The starting design is a 65-residue minibinder modelled against a DUF6894 domain-containing protein from Tardiphaga sp., with its second helix lying across the target's strands and helical surface. All structures and binding effects here are computed, and none was measured in an experiment.

Target sequence: MRPRLINRWQEMHGSSRHQSHFSFRVFIDGEQLHESEALAFDDLEEVWQEGAMTSAELIRSMYGKIESDLDWRLDVSDASGAVIYQFTFQAKRL

Starting binder: SLKEEIKILSYNYEQAWGRKLARKARGPGAMTPKQETQIMARLWAMKSAVNYTKFFYRAREARNN

Midway along that helix, binder Trp44 sits among target Phe24, Val26, His34 and Leu74. Binder Tyr52, Phe55 and Phe56 cover a hydrophobic patch that includes target Ile28, Leu33 and Met62. Salt bridges flank this centre: binder Lys34 and Arg42 reach target glutamates on one side, while binder Arg60 and Arg63 meet target Glu67 on the other. The first helix touches target Lys65.

Each mutant carries one or two swaps in the binder and is compared with the parent sequence, the best design up to that point.

What happens on changing tryptophan 44 to phenylalanine and alanine 45 to arginine?

Result: Predicted affinity rises sharply, and both swaps enter the parent sequence. Phe44 fills much the same pocket with a smaller ring, leaving target Leu58 and reaching Arg25 and Glu35. Where alanine only grazed the target, Arg45 forms salt bridges with its Glu50 and Glu57 and lies against Met53 and Thr54, although binder Arg42 gives up its own bridge to Glu57. Ring fit and charge pairing may both help, but their shares cannot be separated.

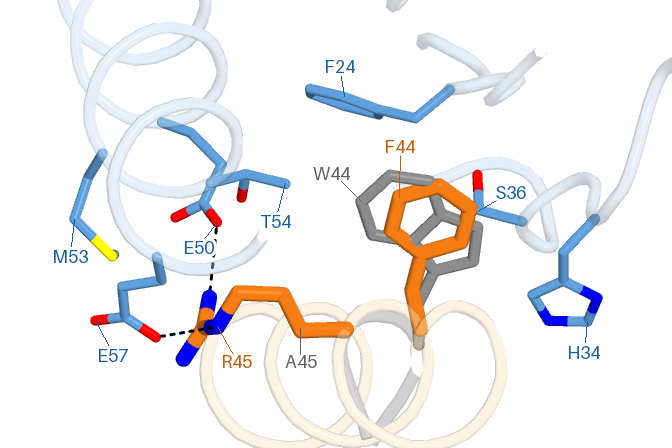
Tryptophan 44 to phenylalanine and alanine 45 to arginine, with old side chains gray, new ones orange, and target residues including Phe24, Glu50 and Glu57 blue. These views use one predicted model apiece and draw its polar contacts as dashes; the discussion ignores those that don't recur across predictions.

How does the design respond to swapping alanine 49 to lysine?

Result: It is predicted to bind far worse. Ala49 only brushes target Leu58, and with lysine the binder has no reliable placement. A long, positive side chain may be hard to accommodate there, near target Lys65.

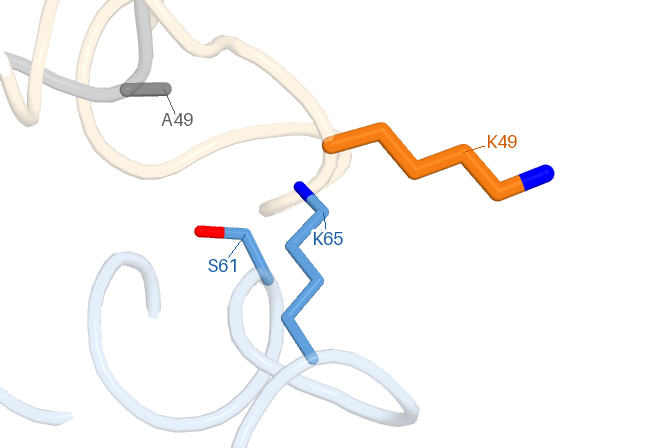
Alanine 49 to lysine, overlaid on the parent pose beside target Ser61 and Lys65.

What about leucine 2 to glutamate together with arginine 45 to lysine?

Result: Predicted affinity falls steeply. In the parent, Leu2 rests on target Lys65 and Arg45 bridges target Glu50 and Glu57; the mutant's contacts are too uncertain to read. Lysine keeps the charge but lacks arginine's broad hydrogen-bonding head, which could matter, though either swap may be responsible.

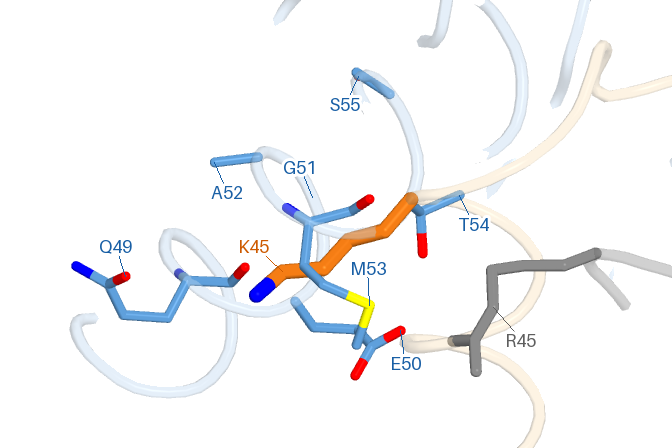
Arginine 45 to lysine, overlaid on the parent pose near target Glu50, Met53 and Thr54.

What follows from changing leucine 2 to methionine and arginine 60 to asparagine?

Result: The pair is predicted to destabilize the complex. Met2 does not keep leucine's contact with target Lys65, and the short, neutral Asn60 scarcely reaches target Glu67, where arginine made a salt bridge. Losing these peripheral contacts plausibly explains the decline.

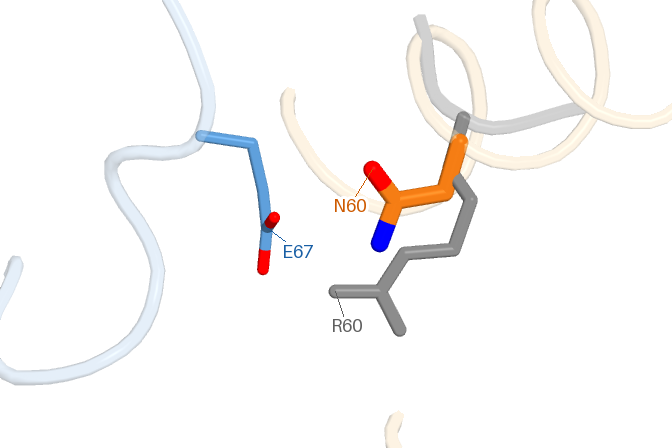
Arginine 60 to asparagine, beside target Glu67.

How do threonine 37 to leucine and phenylalanine 55 to tyrosine fare together?

Result: This mutant is predicted to bind much worse, with no dependable bound arrangement. Thr37 hydrogen-bonds to the backbone of target Ala40, and leucine has no hydroxyl to offer. Tyrosine, meanwhile, adds one to a ring that lay against the target's nonpolar Ile28 and Leu33. Either mismatch could contribute.

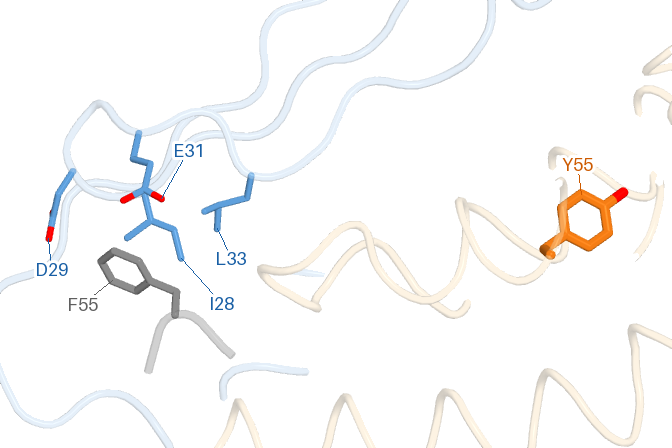
Phenylalanine 55 to tyrosine, overlaid on the parent pose near target Ile28 and Leu33.

What is the effect of asparagine 51 to proline with tyrosine 52 to isoleucine?

Result: Predicted affinity drops greatly, and the binder's position becomes uncertain. In the parent, Asn51 hydrogen-bonds to the backbone of target Leu33, and Tyr52 to target Ser61 and the Leu58 backbone. Neither new side chain can make such bonds, and proline may also distort the binding helix.

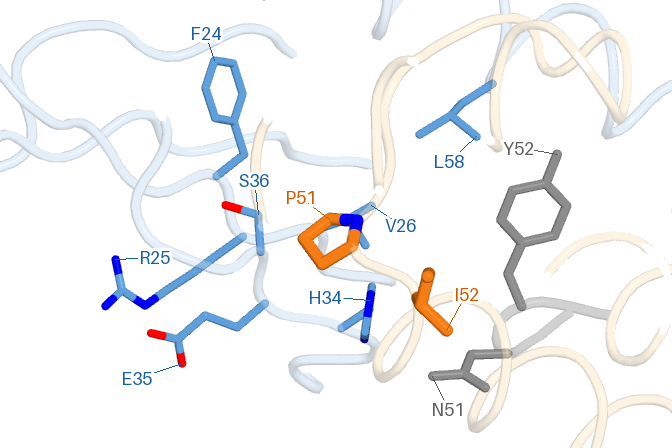
Asparagine 51 to proline and tyrosine 52 to isoleucine, overlaid on the parent pose with target Val26, His34 and Leu58.

What if the swaps are phenylalanine 44 to serine and alanine 49 to tyrosine?

Result: They are predicted to destabilize the complex severely, leaving no trustworthy model of it. Serine probably leaves the pocket around target Phe24, Val26 and Leu74 underfilled, while tyrosine may crowd the spot where alanine grazed target Leu58.

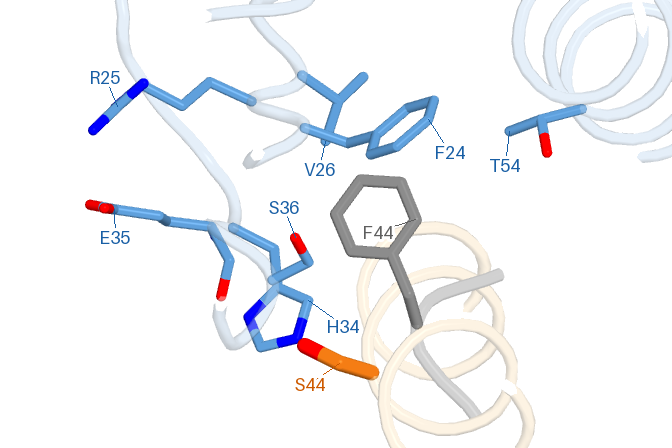
Phenylalanine 44 to serine, overlaid on the parent pose among target Phe24, Val26 and His34.

And phenylalanine 44 to threonine, on its own?

Result: Predicted affinity falls a long way. The mutant cannot be placed with confidence, and here a single swap is responsible. Threonine has a methyl group but presumably too little nonpolar surface to replace a ring spanning target Phe24, His34 and Leu74.

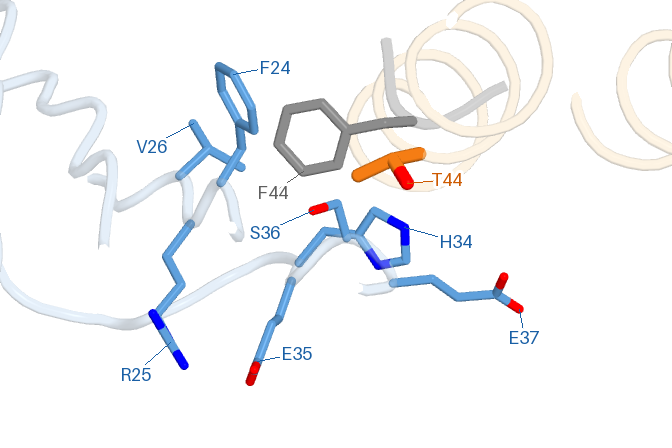
Phenylalanine 44 to threonine, overlaid on the parent pose near target Phe24, His34 and Ser36.

How does phenylalanine 44 to asparagine compare with the parent sequence?

Result: It too is predicted to bind far worse, and its contacts are unresolved. An amide is flat like a ring, but small and polar. Burying it beside target Phe24 and Val26 would likely cost hydrogen bonds to water while returning little packing.

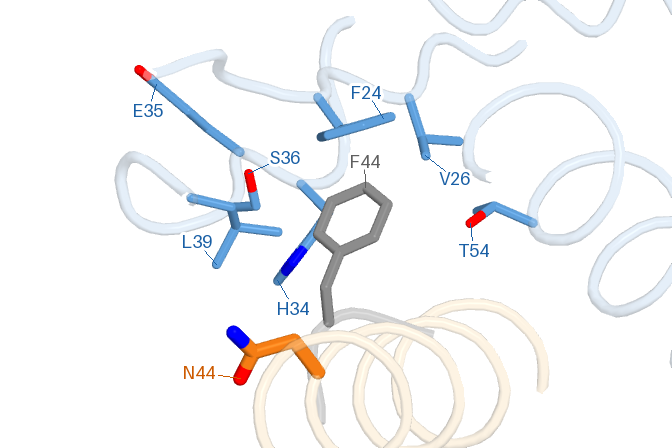
Phenylalanine 44 to asparagine, with target Phe24, Val26 and Thr54.

What comes of pairing arginine 45 to glutamine with asparagine 51 to glutamate?

Result: Predicted affinity falls heavily, and no convincing binding mode emerges. Glutamine cannot keep the salt bridges to target Glu50 and Glu57, and glutamate lacks the amide donor that asparagine can offer the backbone of target Leu33. Both swaps also make the binder less positive, which may suit this acidic surface poorly.

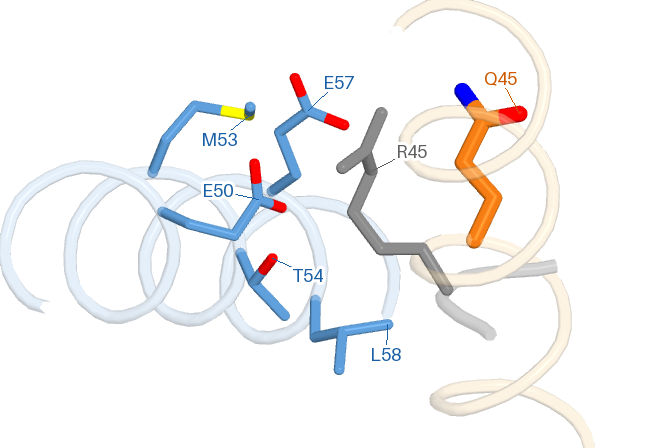
Arginine 45 to glutamine, overlaid on the parent pose near target Glu50 and Glu57.

Where do alanine 41 to glycine and arginine 63 to glutamate lead?

Result: The mutant is predicted to bind worse. Ala41 sat against target Glu50, which glycine hardly touches, and Glu63 puts a negative charge near target Glu67 in place of a salt bridge. Repulsion, lost packing and glycine's tendency to loosen helices are all plausible causes.

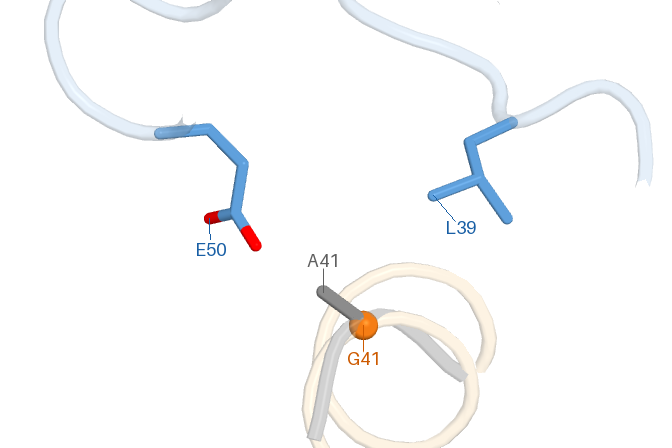
Alanine 41 to glycine, beside target Leu39 and Glu50.

What does leucine 9 to aspartate do in the binder's first helix?

Result: It is predicted to destabilize the complex greatly. Neither residue makes a lasting contact with the target, and the small shifts elsewhere, such as binder Thr53 losing its hydrogen bond to target Lys65, do not explain so large an effect. Leu9 may instead support the binder's own fold.

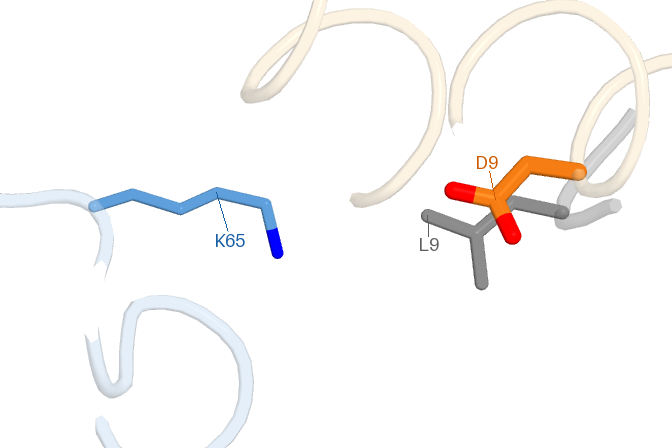
Leucine 9 to aspartate, shown with target Lys65.

How about threonine 37 to phenylalanine plus arginine 63 to histidine?

Result: Predicted affinity is much lower, with no clear seat for the binder. A bulky ring replaces the threonine that hydrogen-bonded to target Ala40 and touched Phe41. Histidine, shorter than arginine and mostly neutral, is unlikely to preserve the bridge to target Glu67. The loss could arise at either site.

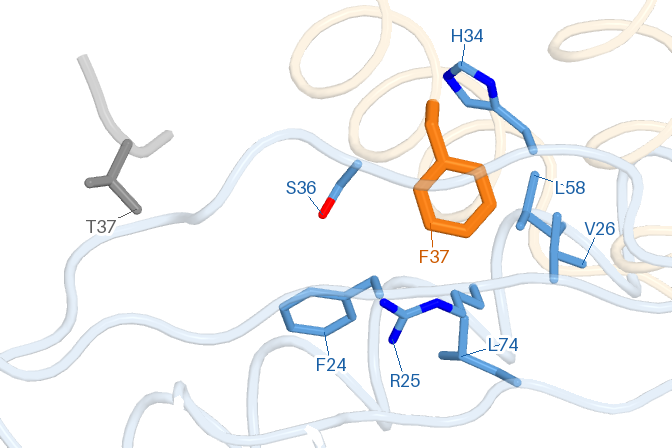
Threonine 37 to phenylalanine, overlaid on the parent pose with target Phe24, Val26 and His34.

What happens with tyrosine 52 to glutamate?

Result: The mutant is predicted to bind better and becomes the parent sequence. Tyr52 lay against target Ile28, Leu58 and Met62 and hydrogen-bonded to Ser61 and the Leu58 backbone. Glu52 gives up Ile28 and the backbone bond, but touches target Leu33, Leu58 and Met62 and hydrogen-bonds to both Ser61 and Trp72. Those polar partners may be what lets a carboxylate suit this largely hydrophobic patch. Binder Phe56 also gains contact with target Ile66.

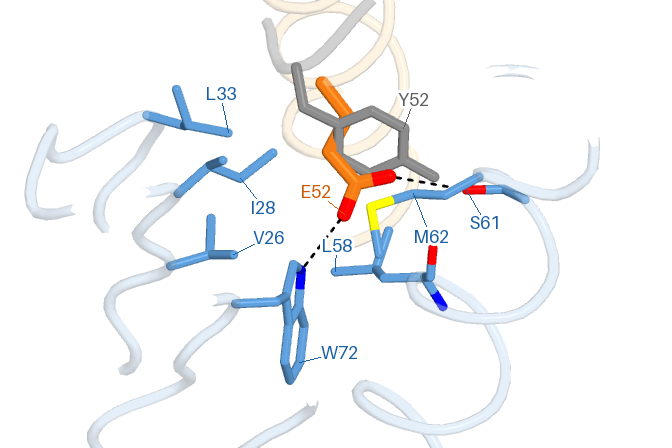
Tyrosine 52 to glutamate, among target Leu33, Leu58, Ser61, Met62 and Trp72.

With Glu52 in place, what do asparagine 51 to threonine and phenylalanine 55 to lysine do?

Result: Predicted affinity falls sharply, and the bound geometry is unreliable. Threonine may not reach the backbone of target Leu33 as asparagine did, while lysine brings a charge to the site where a ring covered target Ile28 and Leu33. Their separate costs are unknown.

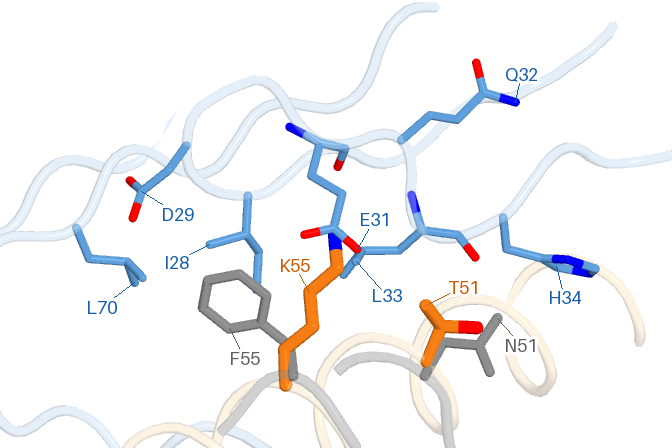
Asparagine 51 to threonine and phenylalanine 55 to lysine, overlaid on the parent pose near target Ile28, Glu31 and Leu33.

How does the binder take glutamate 5 to aspartate along with phenylalanine 44 to glutamine?

Result: It is predicted to bind much worse and finds no well-defined position. Aspartate shortens the side chain that bridged to target Lys65. Glutamine puts a polar group at the pocket lined by target Phe24 and Val26, a likely liability given the earlier polar swaps there, though it is not tested alone.

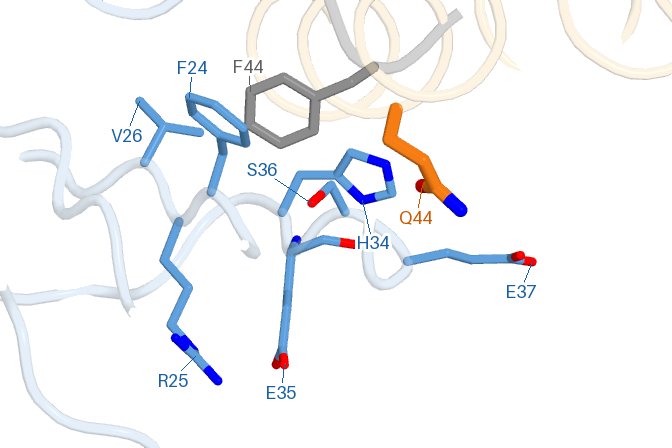
Phenylalanine 44 to glutamine, overlaid on the parent pose near target Phe24, Val26 and His34.

What does phenylalanine 55 to tyrosine do by itself?

Result: The added hydroxyl is predicted to destabilize the complex strongly. Phe55 lies against target Ile28 and Leu33, where there may be no room or bonding partner for that group. The mutant's placement is too doubtful to confirm this.

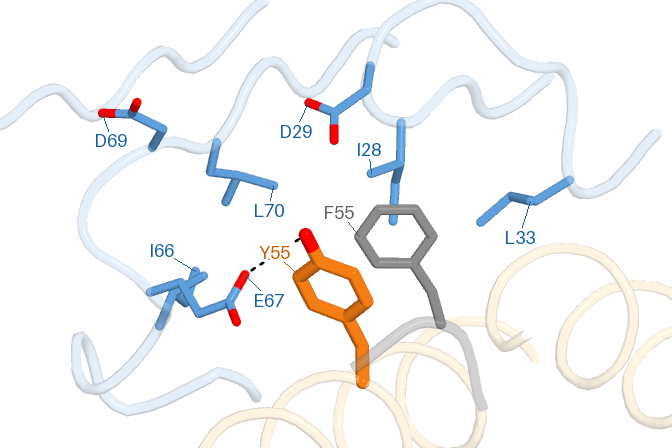
Phenylalanine 55 to tyrosine, with target Ile28, Leu33 and Leu70.

What about phenylalanine 44 to tyrosine combined with asparagine 51 to phenylalanine?

Result: Predicted affinity drops steeply, and the new contacts cannot be assigned. Tyr44 keeps a ring but brings a hydroxyl to the pocket containing target Val26 and Leu74. The Phe51 side chain cannot hydrogen-bond to the backbone of target Leu33. Either change might account for the drop.

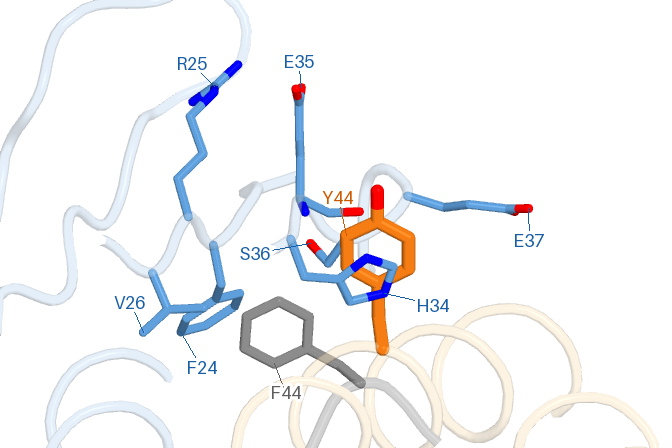
Phenylalanine 44 to tyrosine, overlaid on the parent pose near target Phe24, Val26 and Ser36.

And how do phenylalanine 44 to leucine and asparagine 51 to tyrosine fare?

Result: This mutant is predicted to bind far worse, without a credible docked structure. Leucine is hydrophobic but may fill less of the space between target Phe24 and His34, and tyrosine is probably too long to reproduce asparagine's bond to target Leu33. Whether leucine alone would be tolerated remains open.

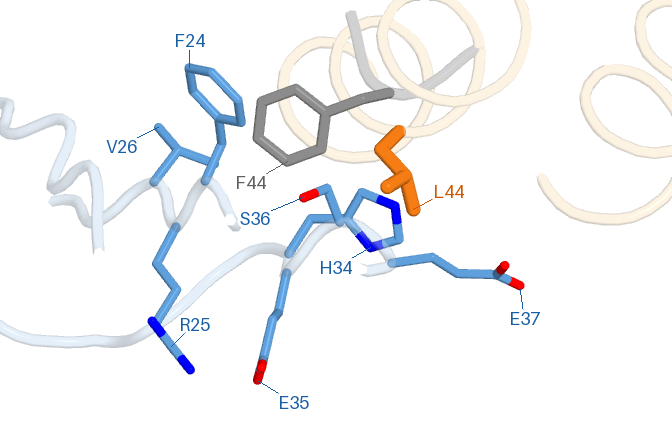
Phenylalanine 44 to leucine, overlaid on the parent pose near target Phe24, Val26 and His34.

The best design of the series carries tryptophan 44 to phenylalanine, alanine 45 to arginine and tyrosine 52 to glutamate. It is predicted to bind far better than the start, and its interface is modelled with confidence.

Final binder: SLKEEIKILSYNYEQAWGRKLARKARGPGAMTPKQETQIMARLFRMKSAVNETKFFYRAREARNN

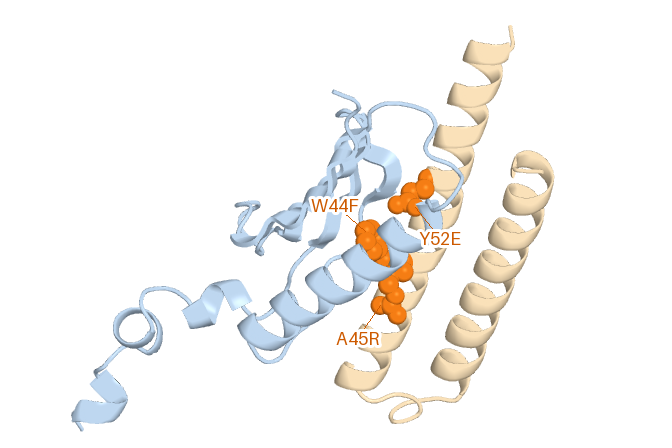
The whole final complex, with the target pale blue, the binder pale orange and the side chains that differ from the start as orange spheres.

Against this target, the predictions favor a helix with hydrophobic anchors, well-placed hydrogen bonds and positive flanks. The preferred anchors are binder Phe44, in the pocket of target Phe24, Val26 and Leu74, and binder Phe55, on target Ile28 and Leu33. Binder Phe56 packs alongside but is never varied.

Among polar contacts, the clearest support is for glutamate at binder position 52, facing target Ser61 and Trp72. Binder Thr37 and Asn51 bond to the target's backbone, Arg45 pairs with target Glu50 and Glu57, and binder Arg60 and Arg63 pair with target Glu67. These all appear worth keeping, though their evidence comes from paired swaps.

The predictions disfavor small polar residues at binder position 44, tyrosine at 55, lysine in place of the small Ala49, and aspartate in place of Leu9, even though that leucine has no steady hold on the target. More tentatively, they argue against proline or glycine within the binding helix and against removing or reversing positive charges opposite the target's glutamates.